Editing a nanobody against a PAS domain

The target is a PAS domain-containing protein from Oscillatoriales, an order of cyanobacteria. The site spans a helical patch, a neighboring strand and nearby loops.

Target sequence: MYPSYIAGTDQLYPDDNLPLERAWRGESVVVDDIEVHQPDRIIPVEARARPIHDAHGNITFAITTFQDINERQKAEA

Starting nanobody, 122 residues: QVQLQESGGGLVQAGGSLRLSCAASGSISSIDGAGWYRQAPGKEREFVATIGSSGSTNYADSVKGRFTISRDNAKNTVYLQMNSLKPEDTAVYYCAVRRYPPDNPFVARPYWGQGTQVTVSS

In silico complex, binder last:
Amino acid sequence: MYPSYIAGTDQLYPDDNLPLERAWRGESVVVDDIEVHQPDRIIPVEARARPIHDAHGNITFAITTFQDINERQKAEA
Amino acid sequence: QVQLQESGGGLVQAGGSLRLSCAASGSISSIDGAGWYRQAPGKEREFVATIGSSGSTNYADSVKGRFTISRDNAKNTVYLQMNSLKPEDTAVYYCAVRRYPPDNPFVARPYWGQGTQVTVSS
Repeated sequence: MYPSYIAGTDQLYPDDNLPLERAWRGESVVVDDIEVHQPDRIIPVEARARPIHDAHGNITFAITTFQDINERQKAEA
Repeated sequence: QVQLQESGGGLVQAGGSLRLSCAASGSISSIDGAGWYRQAPGKEREFVATIGSSGSTNYADSVKGRFTISRDNAKNTVYLQMNSLKPEDTAVYYCAVRRYPPDNPFVARPYWGQGTQVTVSS
């Protein structure tokens, strides 16, 4: 498992603020303040998370999609 | 396979208390996150309380100060202490537990209980 950090810091991303956990609380969120630290590189990501309900109203799972935003951040700098 | 067993629901007068339990069994060695949700007839299921792997808790505004979520990791059990119950708390309460796979921290496998009825009379 590769840890996630608050972007631009060495602070671990709080587990109760992870996009997937927010989606389990019913939030639909888009965040770009996450960096995934791999052994050889740091990957800035945009994460989108939302709950998925079935026909009975159950949250069957939460979906998180991730986009590596390194090239976008370089262009914005 | 994972099974969730909810218990502790029932009928209670307004102002009363109930304690819900949710025990996870089967092929699950640990719980990464857990929560309680509720659904009143004709309404969508709503978040009530969650507890993370670090023990961090979050509550819906409607239950803050009245409900307390807790967990016993040795028993893979999650609890919801409900105090100062109001008629609007009447709903079926569902337990959900989550695990994050070791190789993908951004996906969680959800497991849901069958629900336990809580009825608060005035």

Both chains are numbered sequentially, with no antibody numbering scheme. All structures and outcomes here are computed, and none is confirmed by experiment. Each candidate edits the best design so far, initially a nanobody that the model cannot place reliably on the target.

What does Arg98Lys + Ala108Ile do in the nanobody's CDR3 loop? The pair is far superior by the score and is carried forward. A defined pose appears, with Lys98 forming a salt bridge to target Glu21 and lying against Trp24. Ile108 meets target Leu20 and Trp24, while its backbone hydrogen-bonds to that of Ala62. Charge pairing beside a covered hydrophobic patch plausibly anchors the loop, though neither edit can claim the credit alone.

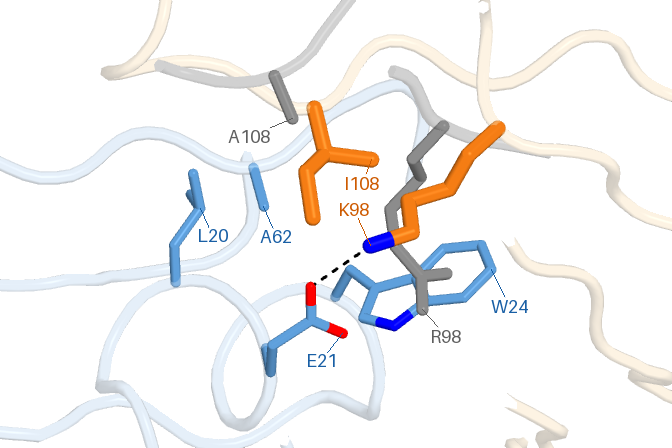
Arg98Lys + Ala108Ile by target Leu20, Glu21, Trp24 and Ala62, with old side chains gray, new ones orange and target residues blue. Only one of the repeated predictions is pictured each time, with dashes for its possible hydrogen bonds; the discussion ignores those that don't recur across predictions.

How does Val107His fare next door? It is predicted to be deleterious, so valine stays. Both residues touch target Ile63, but a polar ring is probably a poorer partner for that aliphatic side chain.

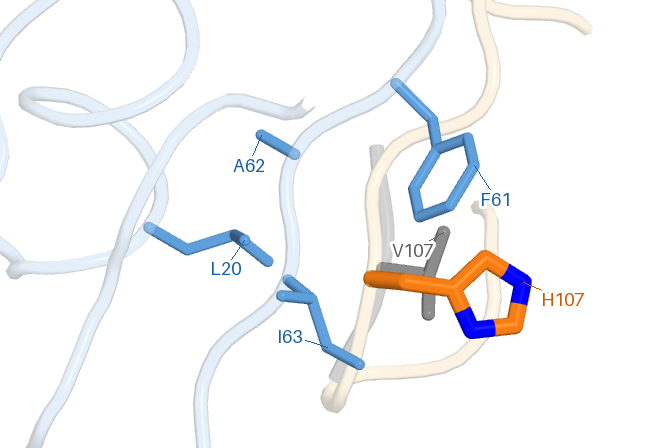
Val107His with target Leu20, Phe61, Ala62 and Ile63.

What about Ile108Met? It is predicted to destabilize the complex greatly and is dropped. Methionine keeps the contacts with target Leu20 and Trp24 and the backbone bond to Ala62. The contacts leave the loss unexplained, though a flexible chain may fit less snugly than isoleucine.

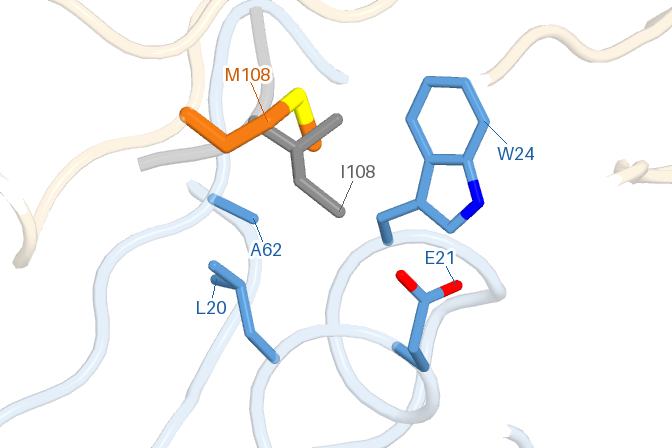
Ile108Met with target Leu20, Glu21, Trp24 and Ala62.

What happens with Ala96Phe + Lys98Arg, both in CDR3? This candidate is far inferior by the score and is discarded. Ala96 only grazed target Trp24, and Lys98 paired with Glu21, but now no reliable pose remains. A bulky ring may crowd Trp24, although the two edits cannot be separated here.

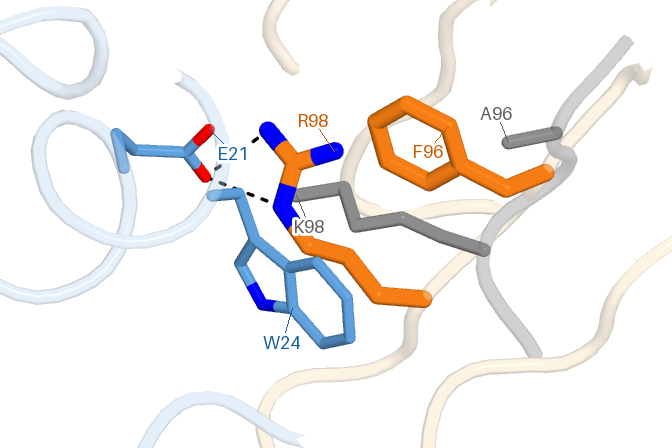
Ala96Phe + Lys98Arg with target Glu21 and Trp24.

Does Ser56Ala in CDR2 matter? It is predicted to be neutral and is not kept. Serine brushes target Asp16 and alanine sits more firmly against it, which suggests that the hydroxyl contributes little.

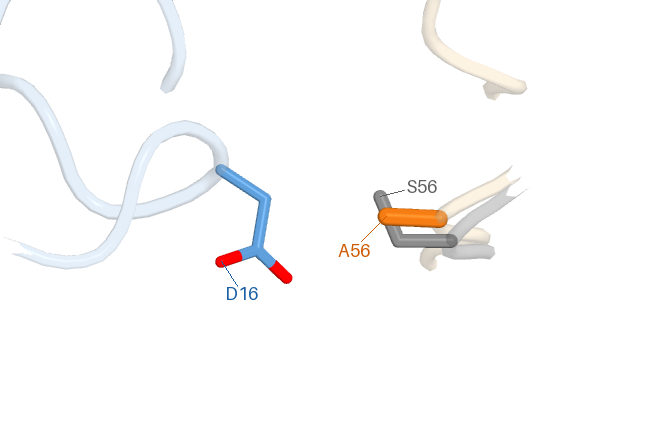
Ser56Ala with target Asp16.

What does Pro101Leu do in CDR3? It is predicted to be beneficial and joins the best design so far. Neither residue has a lasting contact with the target. Elsewhere, nanobody Tyr100 gains contact with target Leu20 and a hydrogen bond to Glu21, and framework Tyr37 reaches Trp24. Removing proline's backbone constraint may let the loop settle.

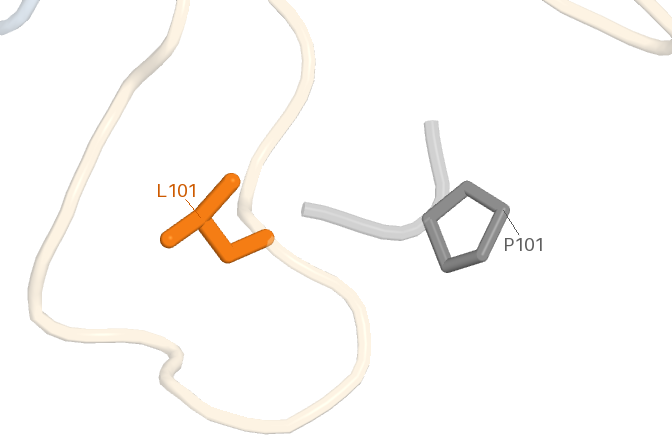
Pro101Leu, with the old binder overlaid on the new pose and no target residue near enough to draw.

How about Gly35Asn + Thr50Gln, in CDR1 and CDR2? The pair is predicted to be neutral and is left behind. Asn35 lies against target Trp24, which glycine only grazed, and hydrogen-bonds to its backbone. Gln50 gives up threonine's contact with Trp24 but hydrogen-bonds to target Glu21 and Arg25. Meanwhile nanobody Tyr37 moves from Trp24 to Ile59, and Tyr100 loses its bond to Glu21, so gains and losses may cancel.

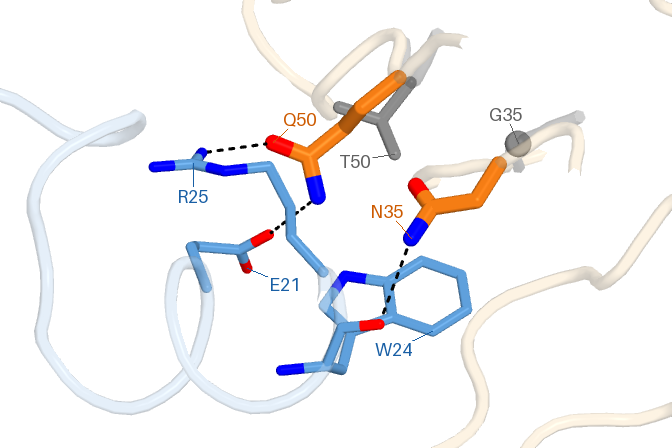
Gly35Asn + Thr50Gln with target Glu21, Trp24 and Arg25.

What comes of Lys98Arg + Ile108Ala, which restores both starting residues? It is inferior by the score and is not adopted. Arginine keeps the salt bridge to target Glu21 and the contact with Trp24, but alanine loses Trp24 and Ala62 and scarcely reaches Leu20. The pose shifts, and nanobody Phe106 loses its backbone bond to target Thr64. The contacts point toward position 108, without proving it responsible.

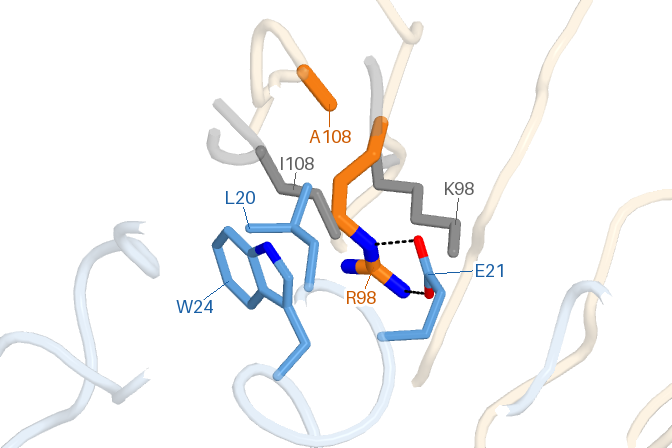
Lys98Arg + Ile108Ala with target Leu20, Glu21 and Trp24, the old binder overlaid on the new pose.

And Phe106Ser + Ile108Ala, also in CDR3? The pair is predicted to be strongly deleterious and is set aside. The backbone bonds to target Thr64 and Ala62 survive, but position 106 loses target Phe66 and position 108 loses Trp24. Backbone pairing apparently cannot make up for the missing hydrophobic side chains.

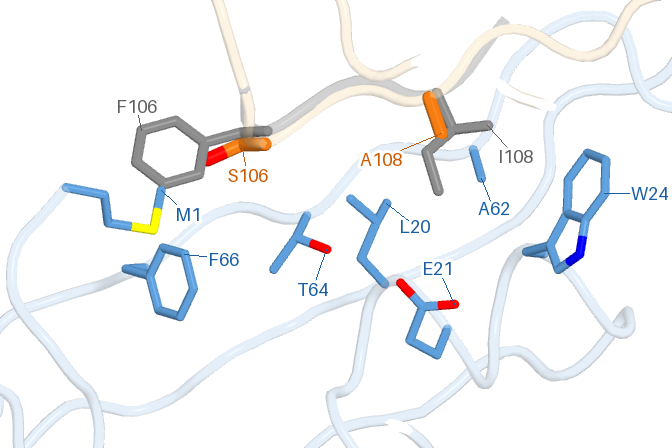
Phe106Ser + Ile108Ala with target Met1, Leu20, Glu21, Trp24, Ala62, Thr64 and Phe66.

What does Gly35Val + Thr50Val do? It is predicted to destabilize the complex substantially, so neither edit stays. Val35 presses against target Trp24, while Val50 keeps Arg25 but loses Trp24. Nanobody Tyr37 also leaves Trp24, and the nanobody's Asn58 leaves Arg25. Added bulk at 35 or the missing hydroxyl at 50 could be disturbing these neighbors.

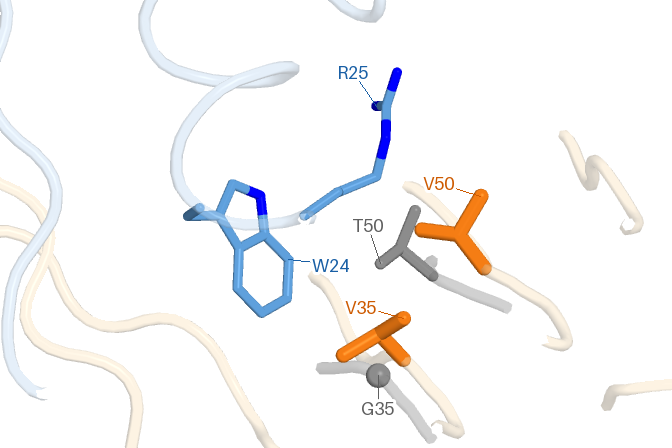
Gly35Val + Thr50Val with target Trp24 and Arg25.

How does Thr50Gln behave on its own? It is far inferior by the score, and threonine remains. Thr50 rested against target Trp24 and Arg25, whereas glutamine leaves the model without a dependable pose. Since the same edit was tolerated alongside Gly35Asn, its effect seems to depend on its neighbor.

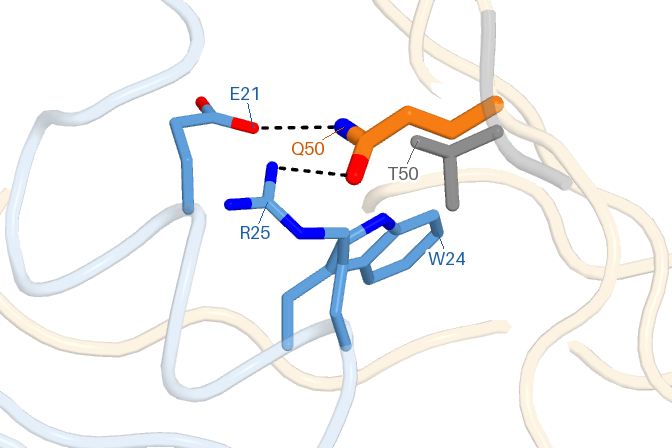
Thr50Gln with target Glu21, Trp24 and Arg25.

What about the isomer swap Ile108Leu? A large destabilization of the complex is predicted, and isoleucine stays. Leucine retains target Leu20, Trp24 and the backbone bond, and adds contact with Ala62, though nanobody Tyr37 loses Trp24. Those changes hardly explain so large a drop. Isoleucine's branching next to the backbone, which leucine, methionine and alanine all lack, may favor the extended shape needed beside a strand.

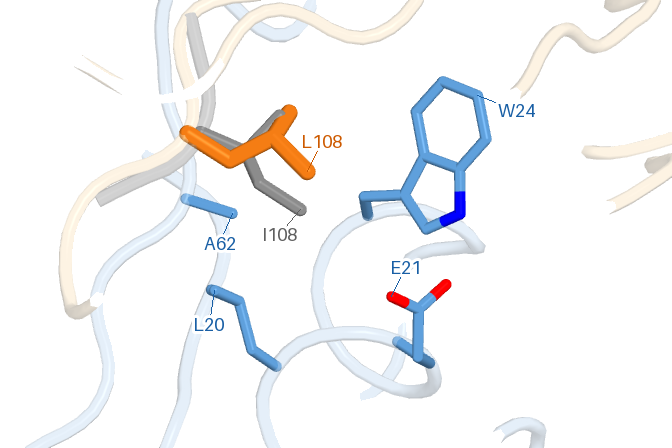
Ile108Leu with target Leu20, Glu21, Trp24 and Ala62.

What follows from Asn58Asp + Ile108Met, in CDR2 and CDR3? The candidate is predicted to be severely deleterious and is dropped. The nanobody's Asn58 had touched target Arg25, and Ile108 had covered Leu20 and Trp24, but the pose is now uncertain. Methionine already fared badly alone, so this says little about aspartate.

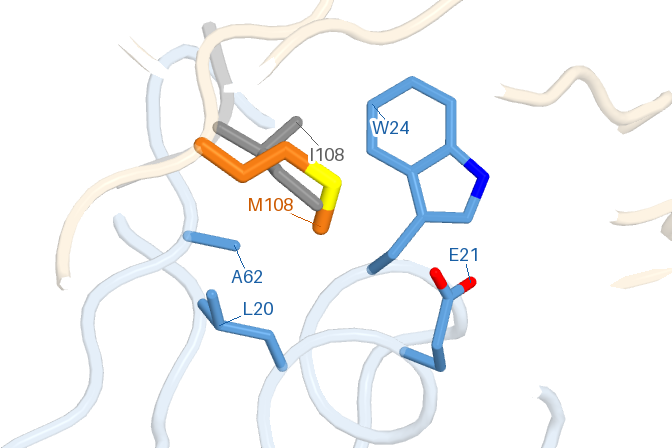
Ile108Met with target Leu20, Glu21, Trp24 and Ala62.

How does Pro105Met fare in CDR3? It is inferior by the score, so proline is retained. Methionine trades a faint contact with target Leu20 for one with Met1, and nanobody Tyr37 loses Trp24. Proline may help shape the loop at this position.

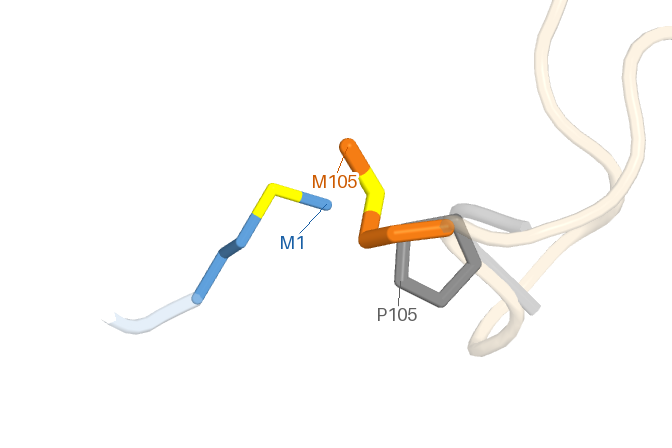
Pro105Met with target Met1.

What does Arg109Asn do farther along CDR3? It is predicted to stabilize the complex and is carried forward. Asparagine keeps arginine's contact with target Phe61 and adds a hydrogen bond to the backbone of Thr60. Framework Arg45 gains a bond to the backbone of target His56 and touches Gly57. These additions may outweigh nanobody Tyr37 slipping off Trp24.

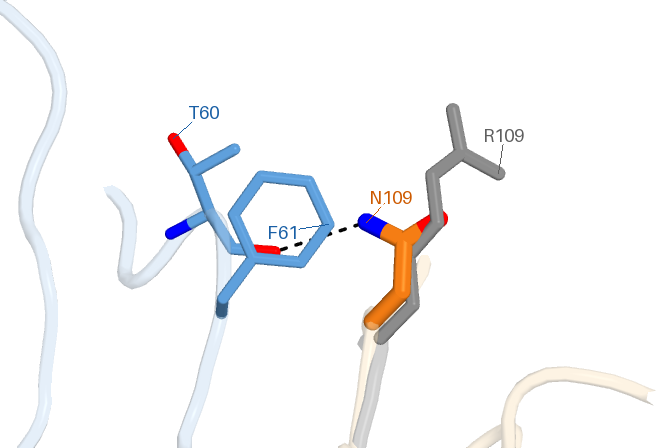
Arg109Asn with target Thr60 and Phe61.

And Asn109Lys + Pro110Gly? The pair is superior by the score and enters the best design so far. Lys109 still lies against target Phe61 but lacks asparagine's bond to Thr60. Gly110 gives up proline's contact with target Trp24 and bonds to Thr60, backbone to backbone. Glycine has the backbone NH that proline lacks, so it plausibly extends the strand pairing, although neither edit is tested alone.

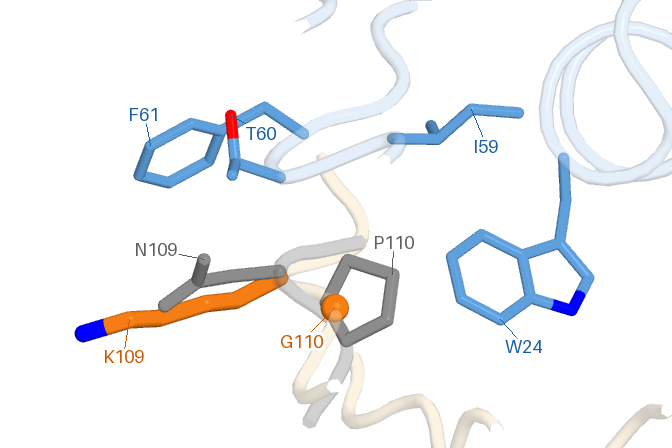
Asn109Lys + Pro110Gly with target Trp24, Ile59, Thr60 and Phe61.

What happens with Ala96Lys? It is predicted to be strongly deleterious and is discarded. Lysine keeps alanine's contact with target Trp24 and adds a bond to its backbone, but nanobody Tyr37 loses its own bond there, and Arg45 loses target His56 and Gly57. As with phenylalanine, a large side chain may simply lack room.

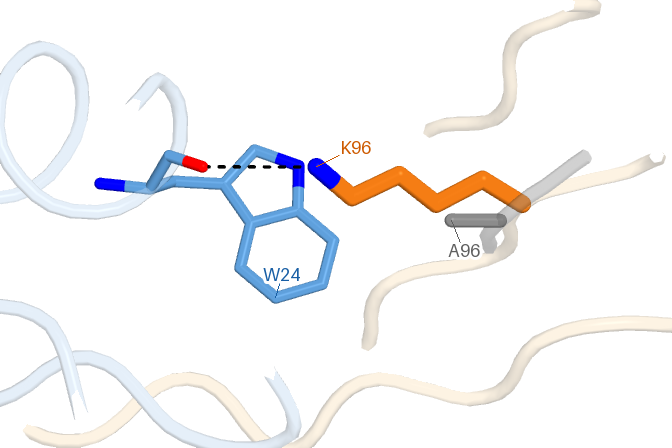
Ala96Lys with target Trp24.

The best design overall carries Arg98Lys + Pro101Leu + Ala108Ile + Arg109Lys + Pro110Gly. It is far superior to the start by the score, and its interface is predicted with confidence.

Final sequence: QVQLQESGGGLVQAGGSLRLSCAASGSISSIDGAGWYRQAPGKEREFVATIGSSGSTNYADSVKGRFTISRDNAKNTVYLQMNSLKPEDTAVYYCAVKRYLPDNPFVIKGYWGQGTQVTVSS

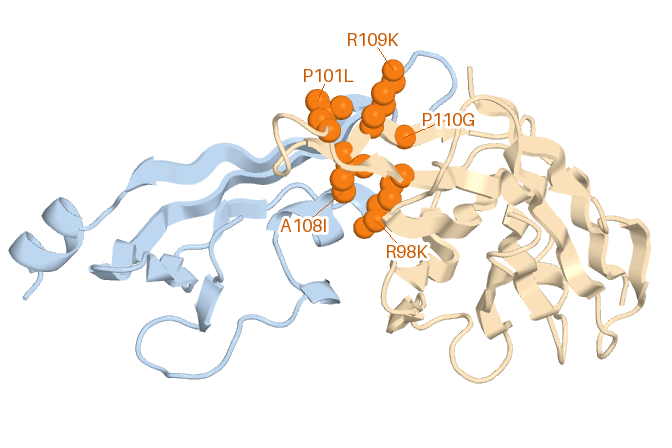
The final complex, with the target pale blue, the binder pale orange and side chains that differ from the start as orange spheres.

The predictions favor a binder that runs CDR3 along the target's strand, with backbone bonds from Phe106 to Thr64, Ile108 to Ala62 and Gly110 to Thr60. They favor isoleucine specifically at 108, covering target Leu20 and Trp24, with an aromatic at 106 against Met1 and Phe66 and valine at 107 against Ile63. Binder Lys98 and Tyr100 supply the charge and hydrogen bond for target Glu21, supported by leucine at 101 and proline at 105. From the framework, Tyr37 and Trp112 meet target Trp24, and Arg45 holds the loop around His56.

Near target Trp24 and Arg25, the predictions favor keeping the binder's small Gly35, Thr50 and Ala96. They argue against bulk at 96, histidine at 107, glutamine at 50 on its own, and even close substitutes for Ile108.